The target was the CRISPR-associated endonuclease Cas1.

Target sequence: MKEIVFITKQGVKLKRKDNQIVAVYERNKISSFPVNRIDKLFLFGNVEITTSAVSFLLSKNVDIFLLSYSGRLKGVITSPLRSNYTLRLKQYEAFTSPRNIEIAKFFVFQKIKEIEKFIGKQFTELRNKLLGTKDYSEILGIEGRASALFFEKFKEFLDNKNLQFEKREYNPPPDPVNALLSLSYSIFYSLLFSITLSKGYDPYISFLHRKRGTHGAFASDIMEIFRVDLTKFVGVLFNTGIITGEDFENDSEYLLKNNSLKKFIRIYHENVIQNETYLKKINQVFQQLEKIL

Starting binder sequence: SERGLREVGDNNNEAKDYLELAELALEKAIQLREKYRREERDEGLSDYRKEQFKDMIRMLLKVVRQALPEPEQYSDEMKEQIAELEDFLN

Here is the predicted structure of the unmutated complex.
């Protein structure tokens, strides 16, 4: 059975030895993992990996995700692009046709449904505006309006007034809540990016997020369906007190202290990555996408 | 159980880290139960707020069980505390 492996200890070197990946810290072996037991490998911050280890992991279809210490995805090491291009052709055809608008509306509509579930109130006016429009700029405005309403209610959801959350902000996050939201979103985005690659999608062809750049905008489109769940999860962590402002460095970026990053990753893995409801929802979303592309 | 988190560290440090996580989650669950009781006594709690507290406690107990998957990993004190929390949730 394969596991997702997170390497959070700074200064670790990963090396291949036989059929294992060995973790070395200050010349001492501190752990080892049979490669056939690794599903995905996430490397946070200052972690080294040998080319021999990379080559072996890739030969076993293990993608490697390079994240900053704060969780920002910096790069992916993956096998050459899959030869089956059928889904990529469907993406390109859909993007150049009127369906591009309907697909953008699909993502926003799913997000609105999730927001309504969180708030306990239906937004009939926003739904009707979304369903009736064919204007991409209006779709973005509706998404922005819905997101603003959601984060106002999320602010009310937070029990601890001293967290100083006002609105969703990043680059850099101005408070611990925004910092943890960014980390939570980045890890889940990396998972969705990996899934899109493995299914044969082009990660840069998107319908809602059409910015130029290296960011995998298709995974960002899909991510919108999960933002409410991830945001609620972060809010619950703060409301329980298992994560507090004291888990963060008192600096301009609000980086998690190393032991706090370990704690968060463990809870996140059990409650988000291994969450069967989210796994089913991911499968349902990709099935719907195959129908509408 | 086999989809567990793997972090780099020696075996003894990893086991201590999971035990510490479980102990923290249990401590916070107990604190939430006491906060529930205090607020219910002093002000009363809506049904929504009562269920919100209980959901938080359930999440923390899930963290405990996932950090310590084997019965042998629980002290007698932890078992008693968990039983009391489970009774509270019913």
């Amino acid at each position: 059975m394969k596991e997702i492996v997170f390497i959070t200890k700074q200064g670790v070197k990963l090396k291949r030895k036989d059929n294992q990946i060995v973790a070395v810290y200050e010349r001492n072996k501190i752990s080892s993992f049979p490669v056939n037991r690794i599903d995905k490998l996430f490397l946070f911050g200052n972690v080294e990996i040998t080319t021999s280890a990379v080559s072996f992991l890739l030969s076993k279809n293990v993608d490697i995700f390079l994240l900053s210490y704060s969780g920002r995805l910096k790069g992916v090491i993956t096998s050459p692009l899959r030869s089956n291009y059928t889904l990529r052709l469907k993406q390109y055809e859909a993007f150049t046709s009127p369906r591009n608008i309907e697909i953008a509306k699909f993502f926003v509509f799913q997000k609105i449904k999730e927001i309504e579930k969180f708030i306990g109130k239906q937004f009939t006016e926003l739904r009707n505006k979304l369903l009736g429009t064919k204007d991409y700029s209006e779709i973005l405005g509706i998404e922005g309006r819905a997101s603003a309403l959601f984060f106002e209610k999320f602010k009310e959801f937070l029990d601890n007034k001293n967290l100083q959350f006002e609105k969703r902000e990043y680059n850099p996050p101005p408070d611990p809540v925004n910092a943890l939201l960014s980390l939570s979103y980045s890890i889940f985005y990396s998972l969705l990016f990996s899934i899109t690659l493995s299914k044969g999608y082009d990660p840069y062809i998107s319908f809602l997020h059409r910015k130029r750049g290296t960011h995998g905008a298709f995974a960002s489109d899909i991510m919108e369906i999960f933002r409410v769940d991830l945001t609620k999860f972060v809010g619950v962590l703060f409301n329980t007190g298992i994560i507090t402002g004291e888990d963060f460095e008192n600096d301009s970026e609000y980086l998690l202290k190393n032991n706090s990053l370990k704690k968060f990753i463990r809870i996140y893995h059990e409650n988000v990555i291994q969450n069967e409801t989210y796994l089913k929802k991911i499968n349902q979303v990709f099935q719907q996408l195959e129908k509408i592309l | 159980s086999e989809r567990g988190l793997r972090e780099v560290g020696d075996n003894n440090n990893e086991a201590k880290d999971y035990l510490e996580l479980a102990e923290l989650a249990l401590e916070k669950a107990i604190q939430l139960r006491e906060k529930y009781r205090r607020e219910e006594r002093d002000e009363g709690l809506s049904d929504y707020r009562k269920e919100q507290f209980k959901d938080m406690i359930r999440m923390l107990l899930k963290v405990v069980r996932q950090a310590l998957p084997e019965p042998e990993q629980y002290s007698d004190e932890m078992k008693e505390q968990i039983a009391e929390l489970e009774d509270f949730l019913n």

All structures and effects on binding were computed, and none was tested experimentally.

## Design 1: R49G

In the starting binder, the first template, Arg49 on helix 2 formed a salt bridge with target Asp159. The R49G swap was predicted to hurt binding severely. The variant could not be placed reliably on the target, perhaps because glycine both removed the charge pair and loosened the helix.

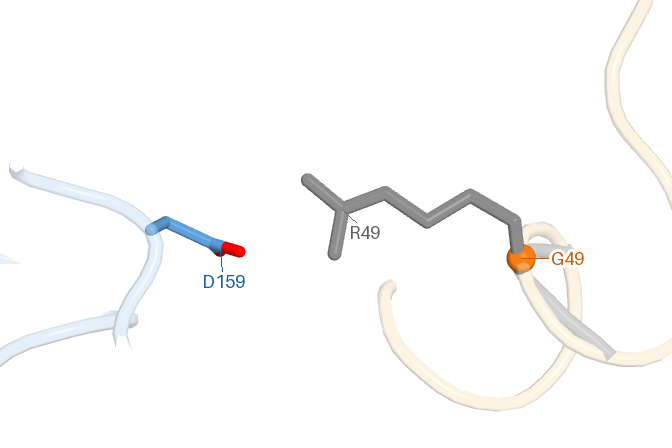
The R49G swap laid onto the template's pose, with the old residue in gray, the new one in orange and target Asp159 in blue. In every panel, a dashed line is a polar contact in that particular model; the description keeps to bonds found in a majority of the models.

## Design 2: L5I, K28R and R49F

These swaps replaced binder Leu5, a strand residue lying against target Phe6, Ile265, Arg266 and His269; Lys28, which met target Gly241; and Arg49, the partner of target Asp159. Of the two, template and variant, the better predicted binder was by far the template. No dependable complex emerged. Losing Arg49 again offered a plausible cause, although the other swaps may have contributed.

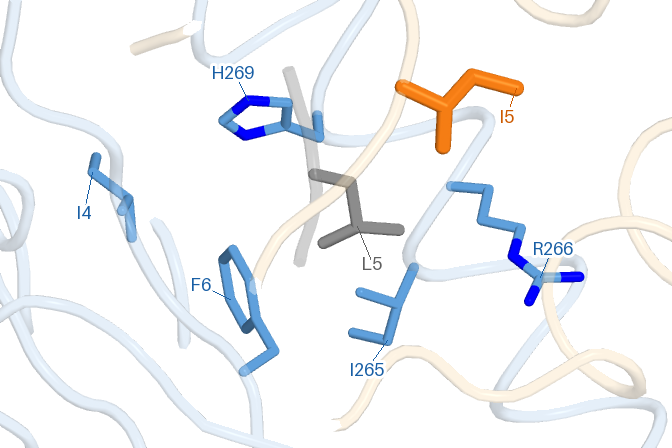
The L5I swap laid onto the template's pose, with target Ile4, Phe6, Ile265, Arg266 and His269.

## Design 3: L60N

Binder Leu60, on helix 2, rested against target Thr240 and Ile242. Computed binding strength for the L60N variant was far lower than for the template, and its bound position was uncertain. A polar amide probably suited this largely nonpolar patch poorly.

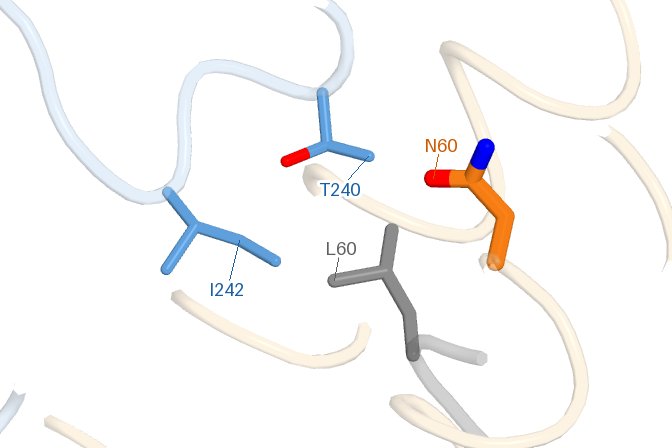
The L60N swap, with target Thr240 and Ile242.

## Design 4: M56W

Binder Met56, one helical turn from Leu60, touched target Asn239 and Thr240. Carrying M56W, the design was predicted to be a much stronger binder, and it became the template.

Trp56 kept those contacts and also reached target Phe157 and Val236, suggesting that the broad indole ring covered surface that methionine could not. Elsewhere, binder Lys35 gained a salt bridge to target Asp159, while binder Leu5 lost its packing against target Phe6, Ile265 and Arg266.

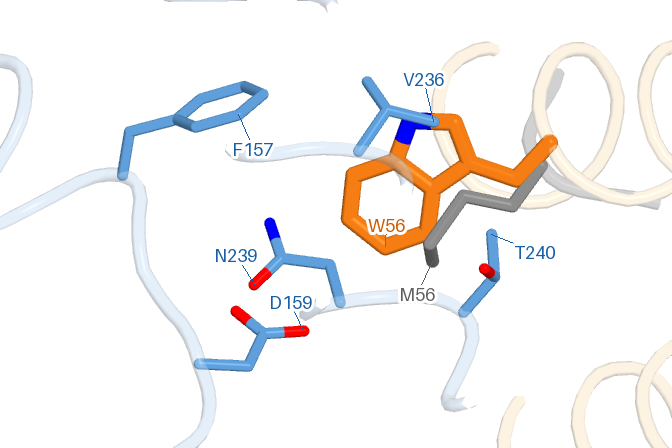
The M56W swap, with target Phe157, Asp159, Val236, Asn239 and Thr240.

## Design 5: L5V, D10Y and K62H

In the new template, Leu5 lay against target Phe33. Binder Asp10, in a loop, paired with target Lys262 and made a backbone hydrogen bond to target Ser31, while binder Lys62 grazed target Glu270 and Asn271. Together, L5V, D10Y and K62H were predicted to hurt binding greatly.

Val5 only brushed target Glu3 and Ile4, Tyr10 scarcely reached target Ile30, and His62 remained as peripheral as lysine had been. Binder Leu21 also lost contact with target Ile267. Reduced packing and the missing salt bridge may have mattered, but no single swap could be blamed.

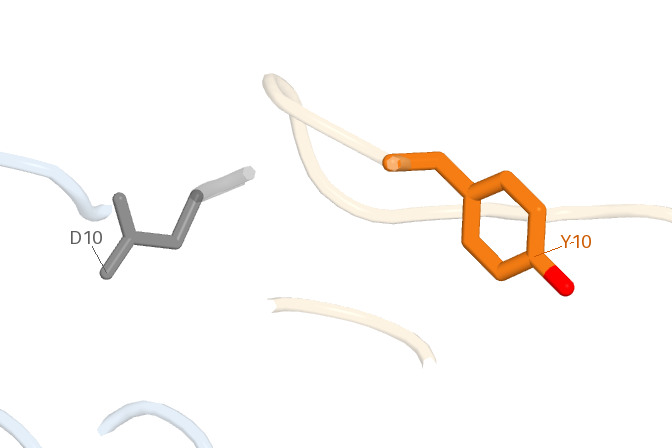
The D10Y swap, with the template laid onto the variant's pose and no target residue near enough to draw.

## Design 6: D10A, L21A and K35D

These swaps altered binder Asp10, which engaged target Ser31 and Lys262; Leu21, which sat against target Lys263, Arg266 and Ile267; and Lys35, which paired with target Asp159. Between template and variant, the predictions strongly favored the template.

The variant had no well-defined binding mode. The alanines presumably gave up a charge pair and nonpolar packing, and Asp35 may have repelled target Asp159, but these effects were not separated.

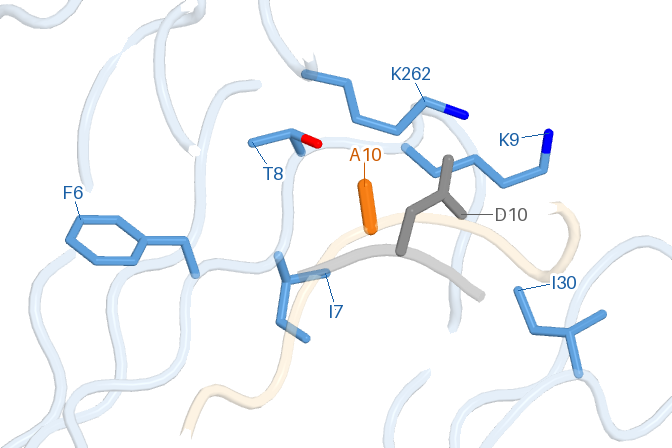
The D10A swap laid onto the template's pose, with target Phe6, Ile7, Thr8, Lys9, Ile30 and Lys262.

## Design 7: M59F

Binder Met59, on helix 2, made only glancing contact with target Val236, Leu237, Thr240 and Asn271. Modeled binding strength for the M59F variant was higher than for the template, and the swap was carried forward.

Phe59 settled against target Phe233, Val236 and Leu237, so the rigid ring probably filled this hydrophobic patch more fully. Binder Lys62 and Gln66 gained hydrogen bonds to target Asn271, and binder Asp17 gained packing against target Arg266. Binder Trp56, however, gave up target Phe157 and Val236.

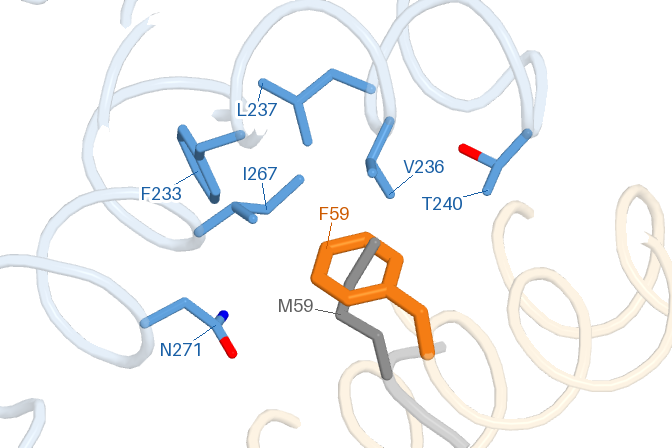
The M59F swap, with target Phe233, Val236, Leu237, Thr240, Ile267 and Asn271.

## Design 8: L24E

Binder Leu24, on helix 1, contacted target Ile242 and Lys263. Carrying L24E, the design was expected to bind about as well as the template, which was retained. Glu24 still touched Ile242 and formed a salt bridge with Lys263. The new charge pair may have roughly offset the cost of partly burying a carboxylate.

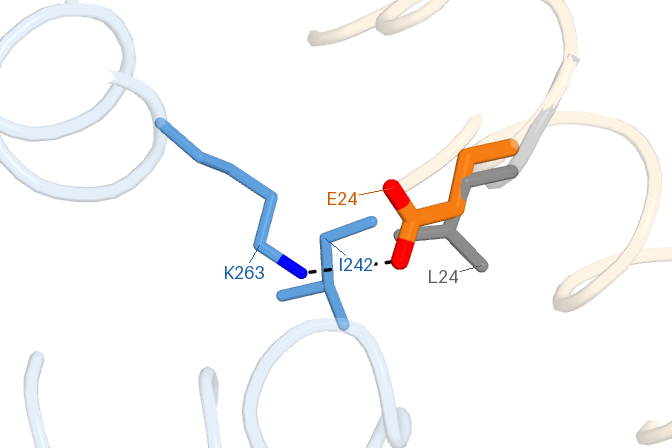
The L24E swap, with target Ile242 and Lys263.

## Design 9: L5E

In this template, binder Leu5 only skimmed target Glu3. The L5E swap left predicted binding essentially unchanged and was not kept. Glu5 lay against target Pro34, while binder Arg6 lost its backbone hydrogen bond to target Phe6 and binder Glu7 lost contact with target Lys262. Leu5 had changed partners between templates, suggesting that it was not a firm anchor.

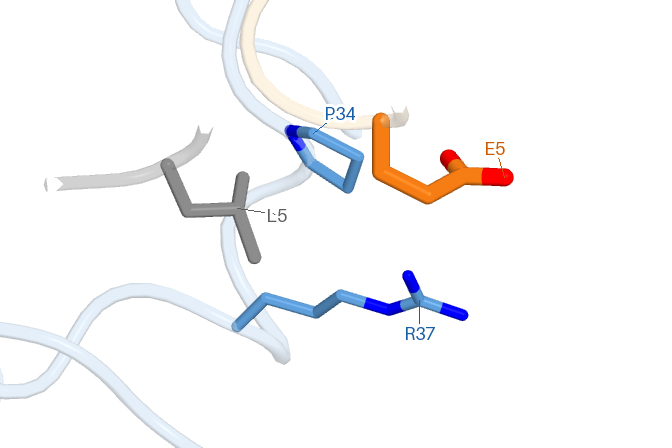
The L5E swap, with the template laid onto the variant's pose beside target Pro34 and Arg37.

## Design 10: N12D

Binder Asn12, in a loop, hydrogen-bonded to the backbone of target Ile30. Of the template and the N12D variant, neither was the better predicted binder, so the template stood.

Asp12 found no stable partner. Binder Arg6 lost its salt bridge to target Glu3 and its backbone bond to target Phe6, and binder Glu7 lost its salt bridge to target Arg266. The contacts did not explain why these losses were tolerated.

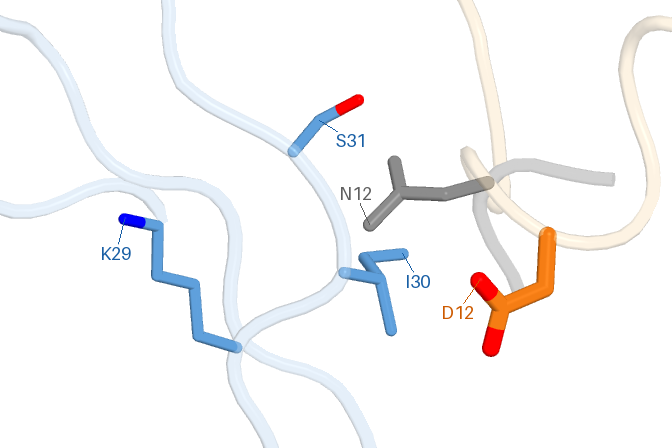
The N12D swap, with target Lys29, Ile30 and Ser31.

## Design 11: D10I

Binder Asp10 formed a salt bridge with target Lys9 in this template. Predicted binding strength for the D10I variant was about level with the template, and the swap was set aside.

The binder shifted, leaving Ile10 in faint contact with target Phe6, Ile265 and Arg266. Binder Arg6 again lost its bonds to target Glu3 and Phe6, and binder Glu7 parted from target Lys262. This end of the binder seemed able to adopt several comparable arrangements.

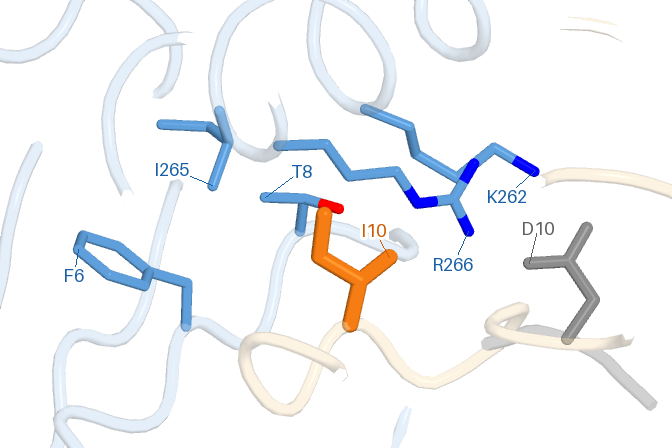
The D10I swap, with the template laid onto the variant's pose beside target Phe6, Thr8, Lys262, Ile265 and Arg266.

## Design 12: L32A, K35V and L60Y

Binder Leu32 touched target Thr240, binder Lys35 paired with target Asp159, and binder Leu60 covered target Thr240 and Ile242. Carrying L32A, K35V and L60Y, the design was predicted to be a far weaker binder than the template.

No convincing bound arrangement was obtained. Alanine may have left a gap, valine could not supply the positive charge, and tyrosine may have crowded the site, but their individual shares remained unknown.

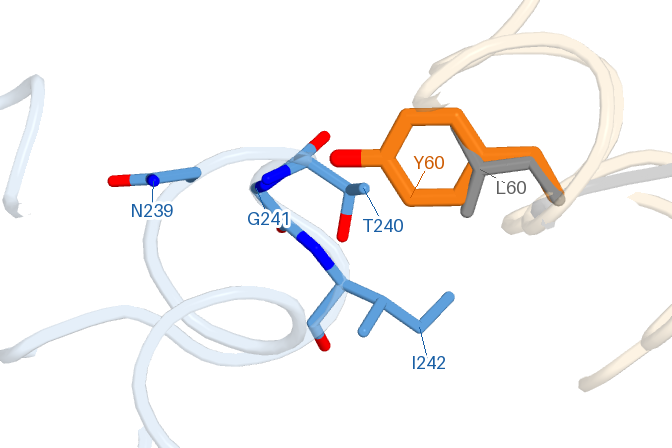
The L60Y swap laid onto the template's pose, with target Asn239, Thr240, Gly241 and Ile242.

## Design 13: E7I, N12D and K16Q

Binder Glu7, on the strand, touched target Lys262 and paired with target Arg266. Binder Asn12 bonded to the backbone of target Ile30, and binder Lys16 had no lasting target contact. Together, E7I, N12D and K16Q were predicted to help binding, and all three entered the template.

Ile7 nestled against target Lys262, Ile265 and Arg266, Asp12 formed a salt bridge with target Lys262, and Gln16 stayed unengaged. New backbone hydrogen bonds joined binder Gly4 and Arg6 to target Ile4, and binder Val8 to target Thr8, although binder Val63 lost target Ile267. Isoleucine favors strands and may have improved the pairing. N12D alone had been neutral, but neither other swap was isolated, so the gain belonged to the combination.

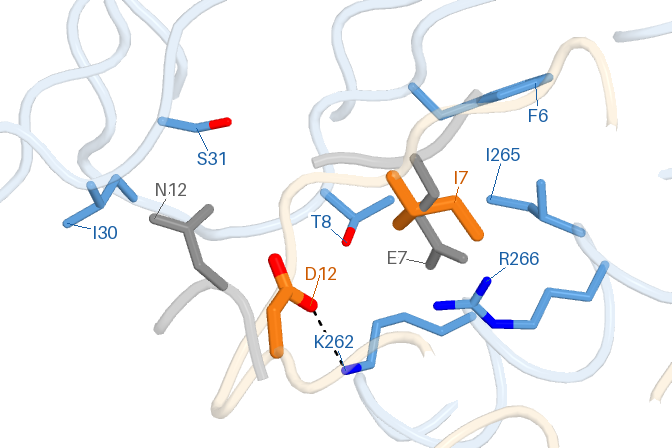
The E7I and N12D swaps, with target Phe6, Thr8, Ile30, Ser31, Lys262, Ile265 and Arg266.

## Design 14: R6L

Binder Arg6 formed a salt bridge with target Glu3, lay against target Val5 and Phe33, and shared backbone hydrogen bonds with target Ile4 and Phe6. Between the template and the R6L variant, the predictions favored neither, and the template was kept.

Leu6 lost Glu3 but preserved the other contacts, suggesting that backbone pairing and packing mattered more here than charge. Binder Val63 regained target Ile267, while binder Val8 lost target Phe33.

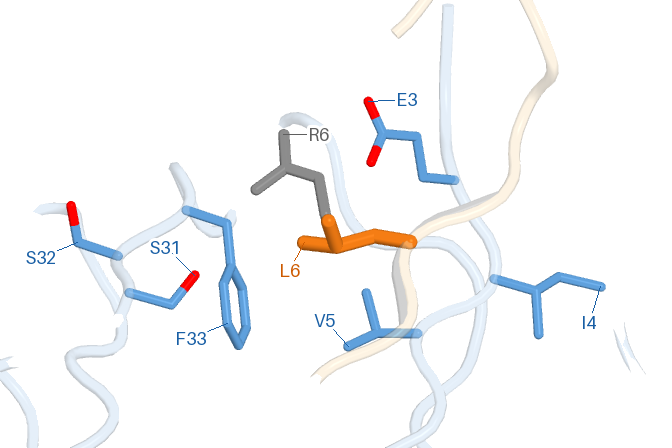
The R6L swap, with target Glu3, Ile4, Val5, Ser31, Ser32 and Phe33.

## Final design and target preferences

Design 13 was the best overall. It carried E7I, N12D, K16Q, M56W and M59F, and was predicted to bind far better than the starting binder, through a confidently modeled interface.

Final sequence: SERGLRIVGDNDNEAQDYLELAELALEKAIQLREKYRREERDEGLSDYRKEQFKDWIRFLLKVVRQALPEPEQYSDEMKEQIAELEDFLN

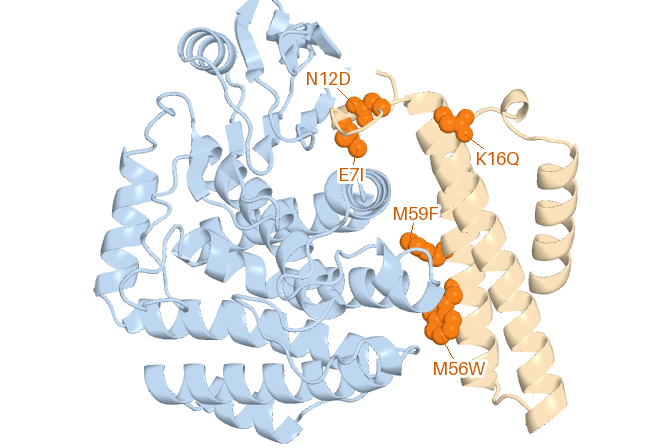
The final complex, with the target in pale blue, the binder in pale orange and side chains differing from the start as orange spheres.

The predictions favored a hydrophobic face on binder helix 2, with aromatic side chains at positions 56 and 59 and leucine at 60. Trp56 covered target Asp159, Asn239 and Thr240; Phe59 met target Phe233, Val236 and Leu237; and Leu60 rested on target Thr240 and Ile242. They also favored positive charge near target Asp159, supplied by binder Arg49 and Lys35, although only Arg49 was changed alone.

Along the binder strand, the preferred design paired its backbone with the target segment from Ile4 to Lys9. It combined a nonpolar Ile7 with acidic Asp12 and Asp17 near target Lys262 and Arg266. Single swaps at binder positions 5, 6, 10, 12 and 24 were tolerated without predicted gain.

The predictions argued most directly against glycine at binder position 49 and asparagine at 60. They also disfavored combinations that trimmed binder Leu21 or Leu32 while removing the positive charge at 35.